# Shaping a nanobody against a DUF3291 protein

The starting design is a 124-residue nanobody that sets its CDR2 and CDR3 loops against a mostly helical surface of its target, a DUF3291 domain-containing protein from Bacteroidota. Every structure and effect described here comes from computational prediction rather than measurement.

Target sequence: MPRLAQFNIIKLIDELDSPTIKEFKDFLAPVNLLAEDSPGFIWRLKDETGTDATAIETPYEDPLIFVNMSVWKDYASLADYTYQTVHSYFLKSRKKWASKMAGHTAVMWYIEEGHIPSLAEAKDKLDVLNSKGSGPEAFSMTDVYHVDGSKLKS

Starting design: QVQLVESGGGLVQAGGSLRLSCAASGRTSSLSSMGWFRRAPGKEREFVATIHLKYDFTFYTDSVKGRFTISRDHAKNTVSLQMNSLRPEDTAVYYCAASSRRGLFDDEEYYDYWGQGTRVTVSA

Modelled complex:
């Protein structure tokens, strides 16, 4: 059965160790471990320390752009985690820490079971979403597609 | 079934401290998280704090952060709420709640079990 990959970027308004960003940084471990405990979770991007992804070199030149990526059984599993746990506070609070970016900052796509997506693959999917809009190949959180290519949510 | 019993409520002056306790009994091995909600007179019940029973992660509503501490005693199936620097607006009935759903939640709809509540009154 195909699995759902999700990739997102955030451009912080300040450095990770600044007081303005402290709440964001303090949330990373709890929200990442909550994802791992959630039904349908498969895999997430993390650095060599295993706690978060903030030390990973990204495909973006801007040092204030950070990435995150995870793999889930299906959209329902990802959505349940994203919107129903305390992770929703993190989403609602994003403007405290993030600069506005042009275009989409999050993308989803289907992968074969057992595949672990690379950052290059993820950036390509986000670029497709930004150039072509949502479709079966790459789609946004607001315009979701089923594995068979039909719309699940718009 | 799980039963939750709160204790530790009472009257305290502003700036004072209280420690609430919640004892869980019954089929407690199925619980994933426990937390505290409160209802002030004339207001809707609101989230206060919660703790994940596997990882001990905590989450607090903004108005109590830095003043309240939720903790658990693994040996006694007890969750406590240490309330410091109390203010008159903290006056409420405090309810212990527990969830068997994996995750950590600040919405009361995800909590399956509730205590009867314990009253906390903070005088000016």
């Amino acid at each position: 059965m195909p699995r759902l990959a999700q990739f997102n970027i955030i451009k912080l308004i300040d450095e990770l160790d600044s007081p303005t960003i402290k709440e964001f940084k303090d949330f990373l471990a709890p929200v990442n471990l909550l994802a791992e405990d959630s039904p349908g979770f498969i895999w997430r991007l993390k650095d060599e320390t295993g706690t978060d992804a903030t030390a990973i070199e990204t495909p973006y030149e801007d040092p204030l752009i950070f990435v995150n990526m995870s793999v889930w059984k299906d959209y329902a599993s990802l959505a349940d985690y994203t919107y129903q746990t305390v992770h929703s506070y993190f989403l609602k609070s994003r403007k405290k820490w993030a600069s506005k970016m042009a275009g989409h900052t999050a993308v989803m796509w289907y992968i074969e079971e057992g595949h672990i997506p690379s950052l290059a693959e993820a950036k390509d999917k986000l670029d497709v979403l930004n150039s072509k809009g949502s479709g079966p190949e790459a789609f946004s959180m607001t315009d979701v597609y089923h594995v068979d290519g039909s719309k699940l949510k718009s | 079934q799980v039963q939750l019993v709160e204790s530790g409520g009472g009257l305290v002056q502003a700036g004072g401290s209280l420690r609430l306790s919640c004892a869980a009994s019954g089929r407690t091995s199925s619980l994933s998280s426990m937390g505290w909600f409160r209802r002030a007179p004339g207001k809707e019940r609101e989230f206060v704090a919660t703790i994940h029973l596997k990882y001990d992660f905590t989450f607090y509503t903004d108005s109590v952060k830095g003043r309240f501490t939720i903790s658990r005693d693994h040996a006694k199936n007890t969750v406590s709420l240490q309330m410091n620097s109390l203010r008159p607006e903290d006056t409420a009935v405090y309810y212990c709640a527990a969830s068997s759903r994996r995750g950590l939640f600040d919405d009361e709809e995800y909590y399956d079990y509730w205590g009867q509540g314990t009253r906390v009154t903070v005088s000016a």

Numbering runs sequentially along each chain and follows no antibody scheme. In CDR2, His52 and Tyr55 meet target Asp37, Phe57 lies on target Pro30 and Leu33, and Phe59 rests against target Phe27, Val86 and Tyr89. CDR3 covers target Leu34, Pro39 and the stretch from Gln84 to Val86. Each round alters the working design, meaning the best one so far, and is judged against it.

## The CDR3 flank and the CDR2 aromatics

Round 1. Binder Tyr110 leans on target Gln84 and hydrogen-bonds to it. Does Tyr110Lys damage the interface?

Result: No, predicted binding holds about level. The lysine finds no lasting partner on the target, which suggests that this contact with Gln84 is dispensable. With nothing gained, Tyr110 stays.

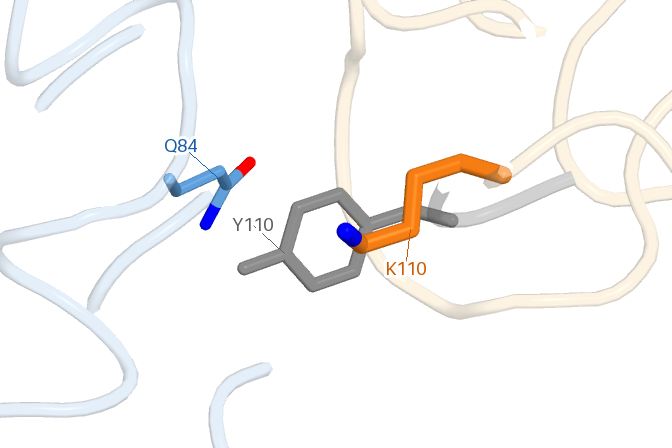
Tyr110Lys beside target Gln84, with the old side chain in gray, the new one in orange and the target in blue. The close-ups each come from a single predicted structure, whose polar contacts are dashed; the text counts only contacts that most of the models share.

Round 2. Binder Tyr55 rests on target Asp37, while binder Leu104 touches target Leu34 and Val86 and shares a backbone hydrogen bond with the latter. Is Tyr55His + Leu104Met predicted to improve on the working design?

Result: No, it is a predicted step backward, and the pair is dropped. The variant cannot be placed reliably on the target, so its contacts do not reveal which substitution is responsible.

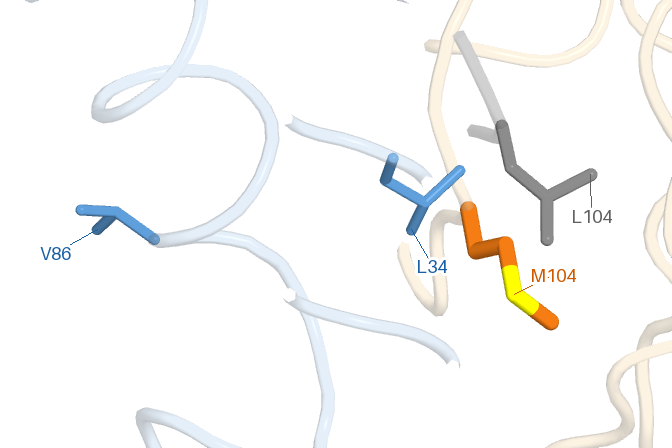
Leu104Met with target Leu34 and Val86.

Round 3. Would Tyr110Trp, which enlarges the binder ring lying against target Gln84, hurt binding?

Result: Yes, it is predicted to hurt, and tyrosine remains. The binding geometry becomes uncertain. Since flexible lysine is tolerated here, the trouble may be fitting a bulky, rigid indole more than losing the tyrosine's hydrogen bond.

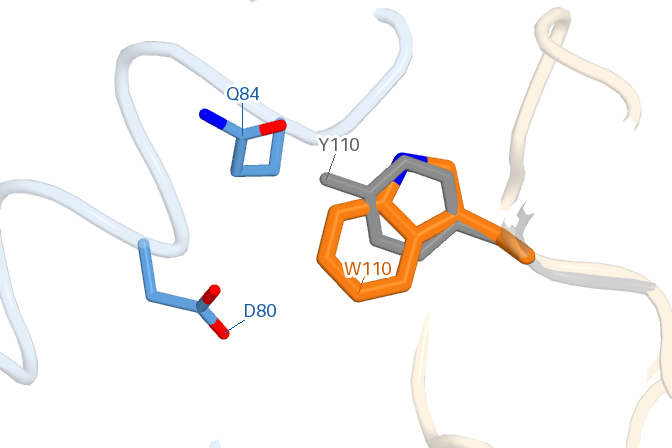
Tyr110Trp laid onto the earlier design's pose, near target Asp80 and Gln84.

Round 4. Binder Phe59 sits against target Phe27, Val86 and Tyr89, and binder Asp106 also touches Val86. Does Phe59Leu + Asp106Tyr damage the interface?

Result: Yes, binding is expected to suffer, and neither substitution is kept. No dependable arrangement of the complex emerges. One site loses a ring while the other gains one, and either could disturb the fit around Val86.

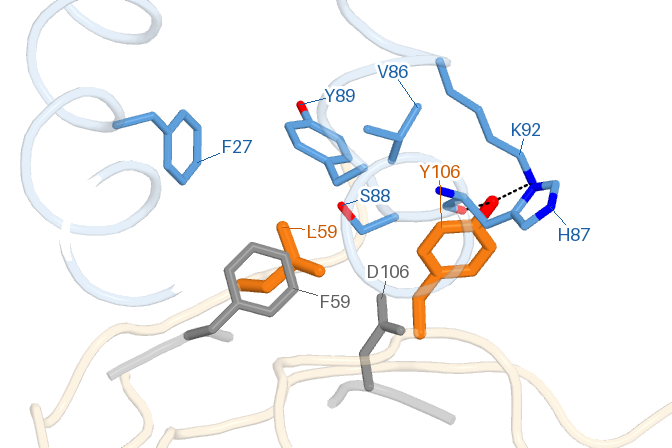
Phe59Leu + Asp106Tyr among target residues including Phe27, Val86 and Tyr89.

Round 5. Binder Phe57 covers Pro30 and Leu33 on a target helix. Is Phe57Ile predicted to be an improvement?

Result: Yes, it is a computed improvement, and Ile57 enters the working design. Isoleucine keeps both contacts and also reaches target Leu34. A compact, branched side chain probably nestles among these aliphatic residues more easily than a flat ring.

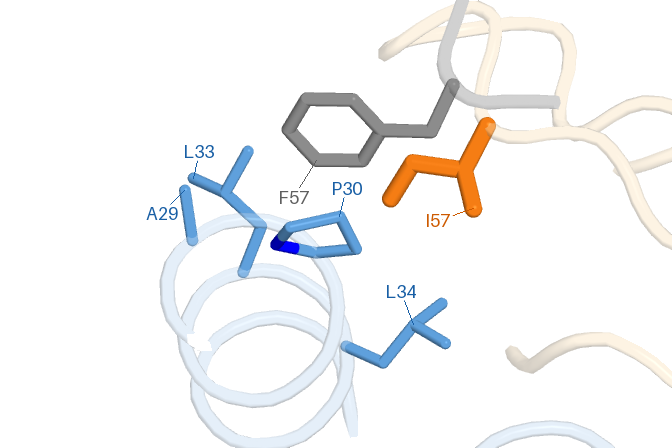
Phe57Ile with target Ala29, Pro30, Leu33 and Leu34.

Round 6. With Ile57 in place, binder Phe59 touches target Val86 and Tyr89. Would Phe59Leu alone hurt how the binder sticks?

Result: Yes, it is predicted to hurt badly, so Phe59 stays. The nanobody no longer has a well-defined position on the target. Leucine is hydrophobic too, so the site appears to need the size or flat face of the ring as well.

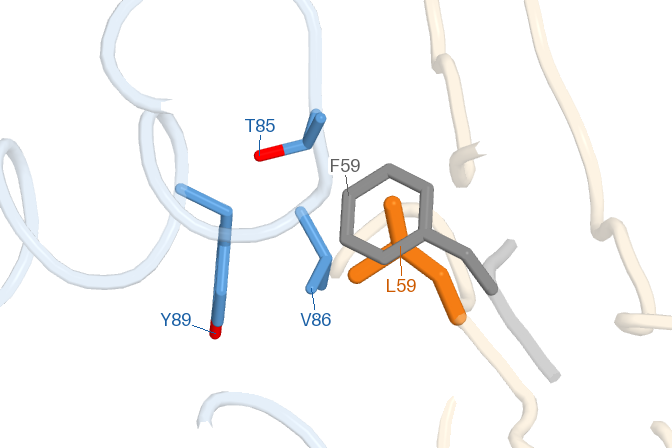
Phe59Leu with target Thr85, Val86 and Tyr89.

## The middle of CDR3 and the loops beside it

Round 7. In the working design, Leu104 lies against target Leu34. Does Leu104Asn damage the interface?

Result: Yes, predicted binding suffers greatly, and leucine is retained. The variant's contacts cannot be assigned with confidence. Asparagine is similar in size but polar, and burying its amide against a leucine would plausibly cost hydration with little in return.

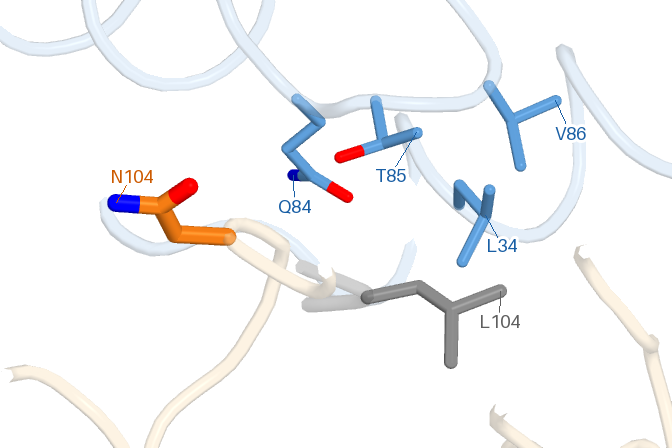
Lying on the earlier design's pose, Leu104Asn is shown with target Leu34, Gln84, Thr85 and Val86.

Round 8. Binder Gly103 only grazes target Asp37. Is Gly103Val predicted to improve on the working design?

Result: No, the prediction is a large step backward, with no trustworthy placement, and glycine stays. So faint a contact does not explain the loss. Glycine may permit a backbone turn or a close approach that branched valine prevents.

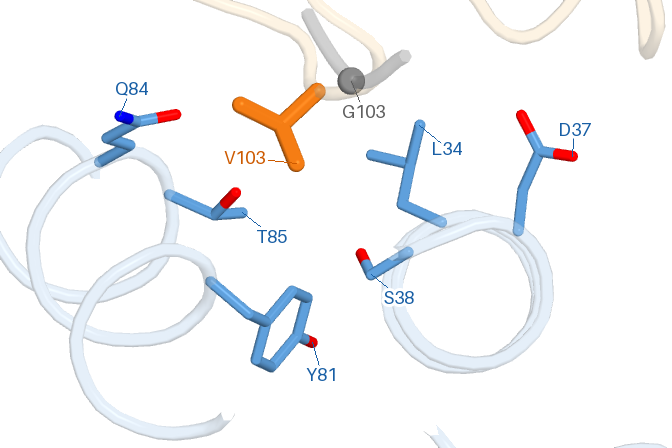
Gly103Val amid target residues including Leu34, Asp37, Tyr81 and Thr85.

Round 9. Binder Ile57 contacts target Pro30, Leu33 and Leu34, and binder Gly103 brushes target Asp37. Would Ile57Phe + Gly103Ser hurt binding?

Result: Yes, it is predicted to hurt a great deal, and the pair is discarded. The modelled complex is too uncertain to read. Restoring phenylalanine undoes the substitution from round 5, and serine may add a penalty of its own, but their shares cannot be separated.

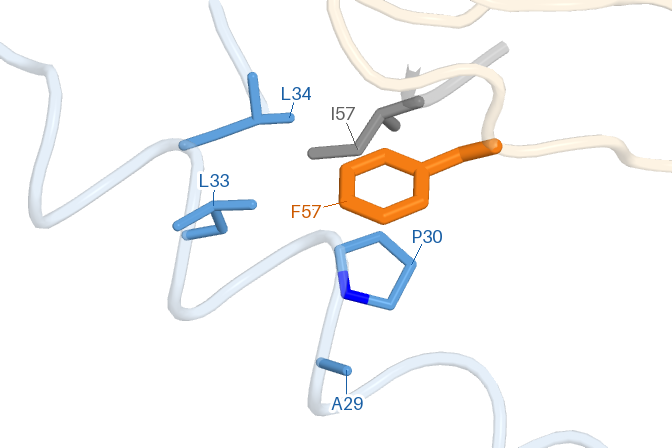
Ile57Phe with target Ala29, Pro30, Leu33 and Leu34.

Round 10. Binder Ser32, in CDR1, makes only glancing contact with target Asp37, as Gly103 does. Does Ser32Ala + Gly103Ala damage the interface?

Result: Yes, binding is expected to suffer severely, and the working design stands. No convincing bound arrangement appears. Even a methyl group may be too much at position 103, although losing the Ser32 hydroxyl could also matter.

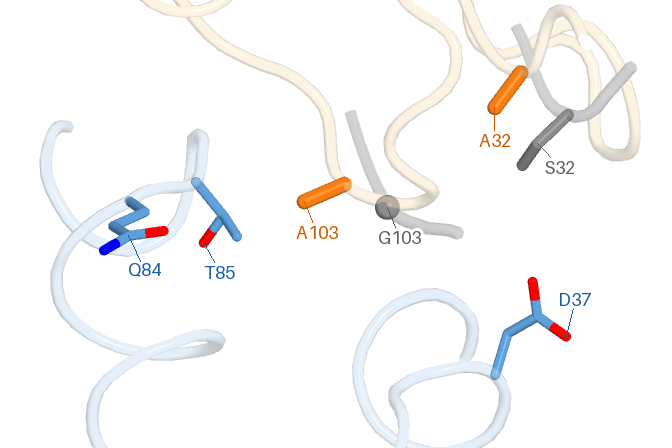
Ser32Ala + Gly103Ala with target Asp37, Gln84 and Thr85.

Round 11. Binder Phe59 meets target Val86 and Tyr89, while binder Phe105 rests on target Gln84. Is Phe59Met + Phe105Tyr predicted to be an improvement?

Result: No, it is computed to be far worse, and both phenylalanines remain. Where the variant sits is unclear. Losing the ring at position 59 would fit round 6, but the added hydroxyl at 105 is not tested separately.

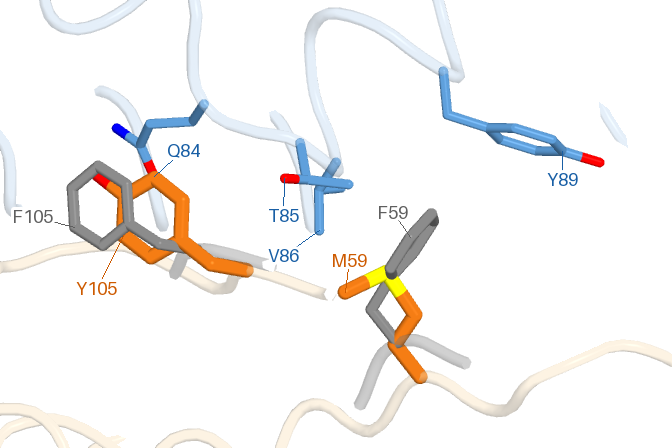
Phe59Met + Phe105Tyr with target Gln84, Thr85, Val86 and Tyr89.

Round 12. Binder Gly103 lies just within reach of the acidic target Asp37. Would Gly103Arg hurt how the binder sticks?

Result: Yes, it is predicted to hurt sharply, and glycine is kept. There is no reliable geometry in which to look for a salt bridge. Valine and arginine differ widely yet both fare poorly, which points to a need for glycine's small size or backbone freedom.

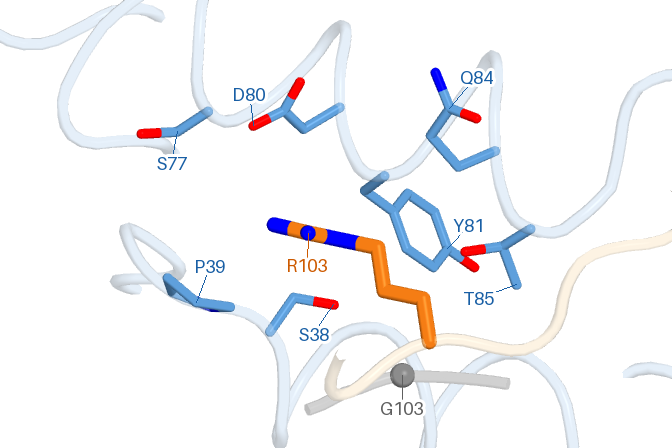
Gly103Arg among target residues including Ser38, Pro39, Asp80 and Tyr81.

## Position 106 and the CDR2 face

Round 13. In the working design, Asp106 has no consistent contact with the target. Does Asp106Thr damage the interface?

Result: No, it is predicted to benefit binding, and Thr106 is carried forward alongside Ile57. Threonine lightly touches target Val86. Elsewhere, binder Tyr110 regains its hydrogen bond to target Gln84, and binder His52 loses contact with target Leu34. The new contact at 106 is slight, so the gain may come from removing a charge beside a hydrophobic patch.

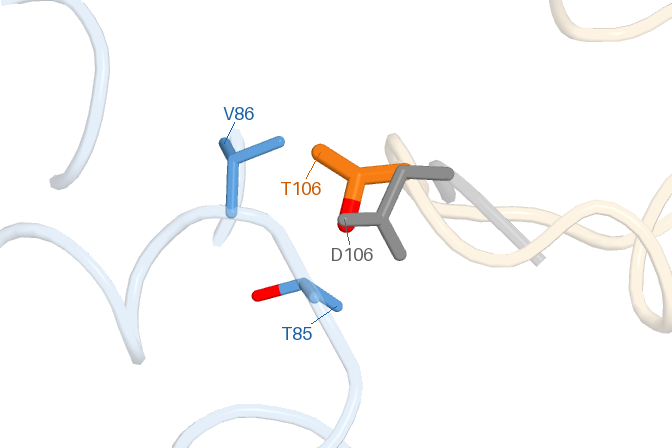
Asp106Thr with target Thr85 and Val86.

Round 14. Binder Phe59 now touches target Phe27 again, along with Val86 and Tyr89. Is Phe59Leu predicted to be an improvement in this setting?

Result: No, it is a large predicted step backward, and Phe59 stays. Leucine holds on to Tyr89 alone. The hydrogen bonds from binder His52 to target Asp37 and from binder Tyr110 to target Gln84 disappear, as does the contact of binder Phe105 with target Thr85. His52 now meets target Leu34, and binder Lys65 comes near the similarly charged target Lys96. Such scattered changes suggest that the ring helps seat the whole nanobody.

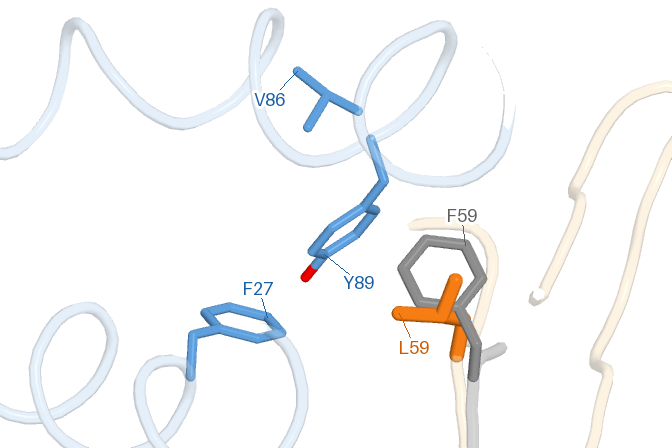
Phe59Leu with target Phe27, Val86 and Tyr89.

Round 15. Binder Lys54 skims target Asp37, and binder Ile57 now rests on target Pro30. Would Lys54His + Ile57His hurt binding?

Result: Yes, it is predicted to hurt heavily, and neither histidine is adopted. The binding mode is left unresolved. A polar ring probably suits the aliphatic patch poorly, and position 54 gives up most of its positive charge near an aspartate. Either could contribute.

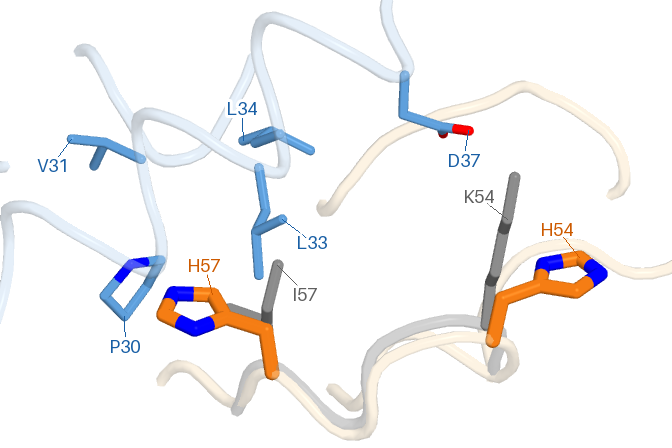
Lys54His + Ile57His laid onto the earlier design's pose, near target Pro30, Leu33, Leu34 and Asp37.

Round 16. Binder Tyr55 lies against target Leu33 and Asp37, while binder Thr106 just reaches target Val86. Does Tyr55Leu + Thr106Met damage the interface?

Result: No, it is expected to benefit binding, and both substitutions join the working design. Leu55 keeps the tyrosine's contacts, and Met106 settles against target Val86 and Tyr89. Binder Lys54 gains a salt bridge to target Asp37. Binder Asp62 gains a hydrogen bond to target Tyr89, though it also approaches the negative charge of target Glu23. Methionine may fill out the hydrophobic patch while the smaller leucine makes room for Lys54, but neither can be credited alone.

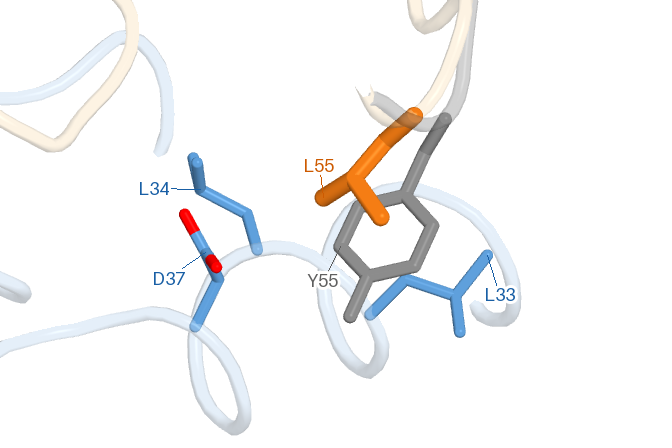
Tyr55Leu with target Leu33, Leu34 and Asp37.

## The whole interface

The best design overall carries Tyr55Leu + Phe57Ile + Asp106Met relative to the start. It is predicted to bind far better than the starting design, and its interface is modelled with confidence.

Final design: QVQLVESGGGLVQAGGSLRLSCAASGRTSSLSSMGWFRRAPGKEREFVATIHLKLDITFYTDSVKGRFTISRDHAKNTVSLQMNSLRPEDTAVYYCAASSRRGLFMDEEYYDYWGQGTRVTVSA

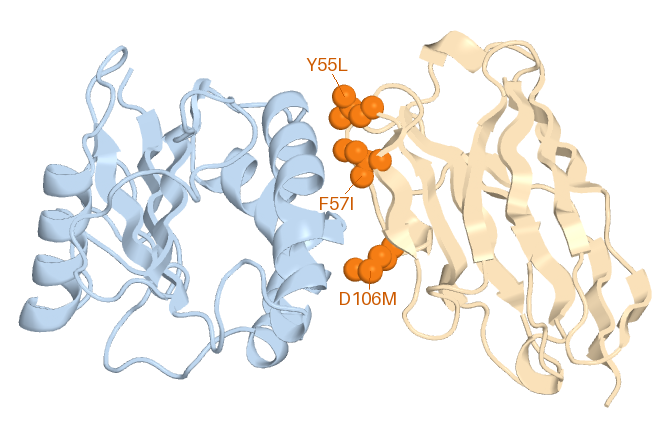
The final complex, with the target in pale blue, the binder in pale orange and the side chains that differ from the start as orange spheres.

What does this target want from a binder? The predictions favor hydrophobic cover on two patches, each with side chains of a particular shape. Around target Phe27, Val86 and Tyr89, they favor phenylalanine at binder position 59, with an uncharged residue such as methionine at 106. Along target Pro30, Leu33 and Leu34, they favor branched aliphatic side chains: Ile57, Leu104 and, on the evidence of a paired substitution, Leu55. Binder Leu104 links the patches, and glycine is preferred just before it.

Polar contacts surround this core in the final model. Target Asp37 engages binder His52 and Lys54 and, through its backbone, Arg102. Target Gln84 hydrogen-bonds to binder Arg101 and Tyr110 and lies against Phe105. From the framework, Asp62 and Lys65 hydrogen-bond to target Tyr89, and Lys65 pairs with target Glu23. Of these binder positions only 110 is tested alone, and in the starting design it tolerates lysine.

The predictions argue against adding a side chain at 103, removing the ring at 59, placing a polar amide at 104 or enlarging 110 to tryptophan. Histidines at 54 and 57 are also disfavored, at least together.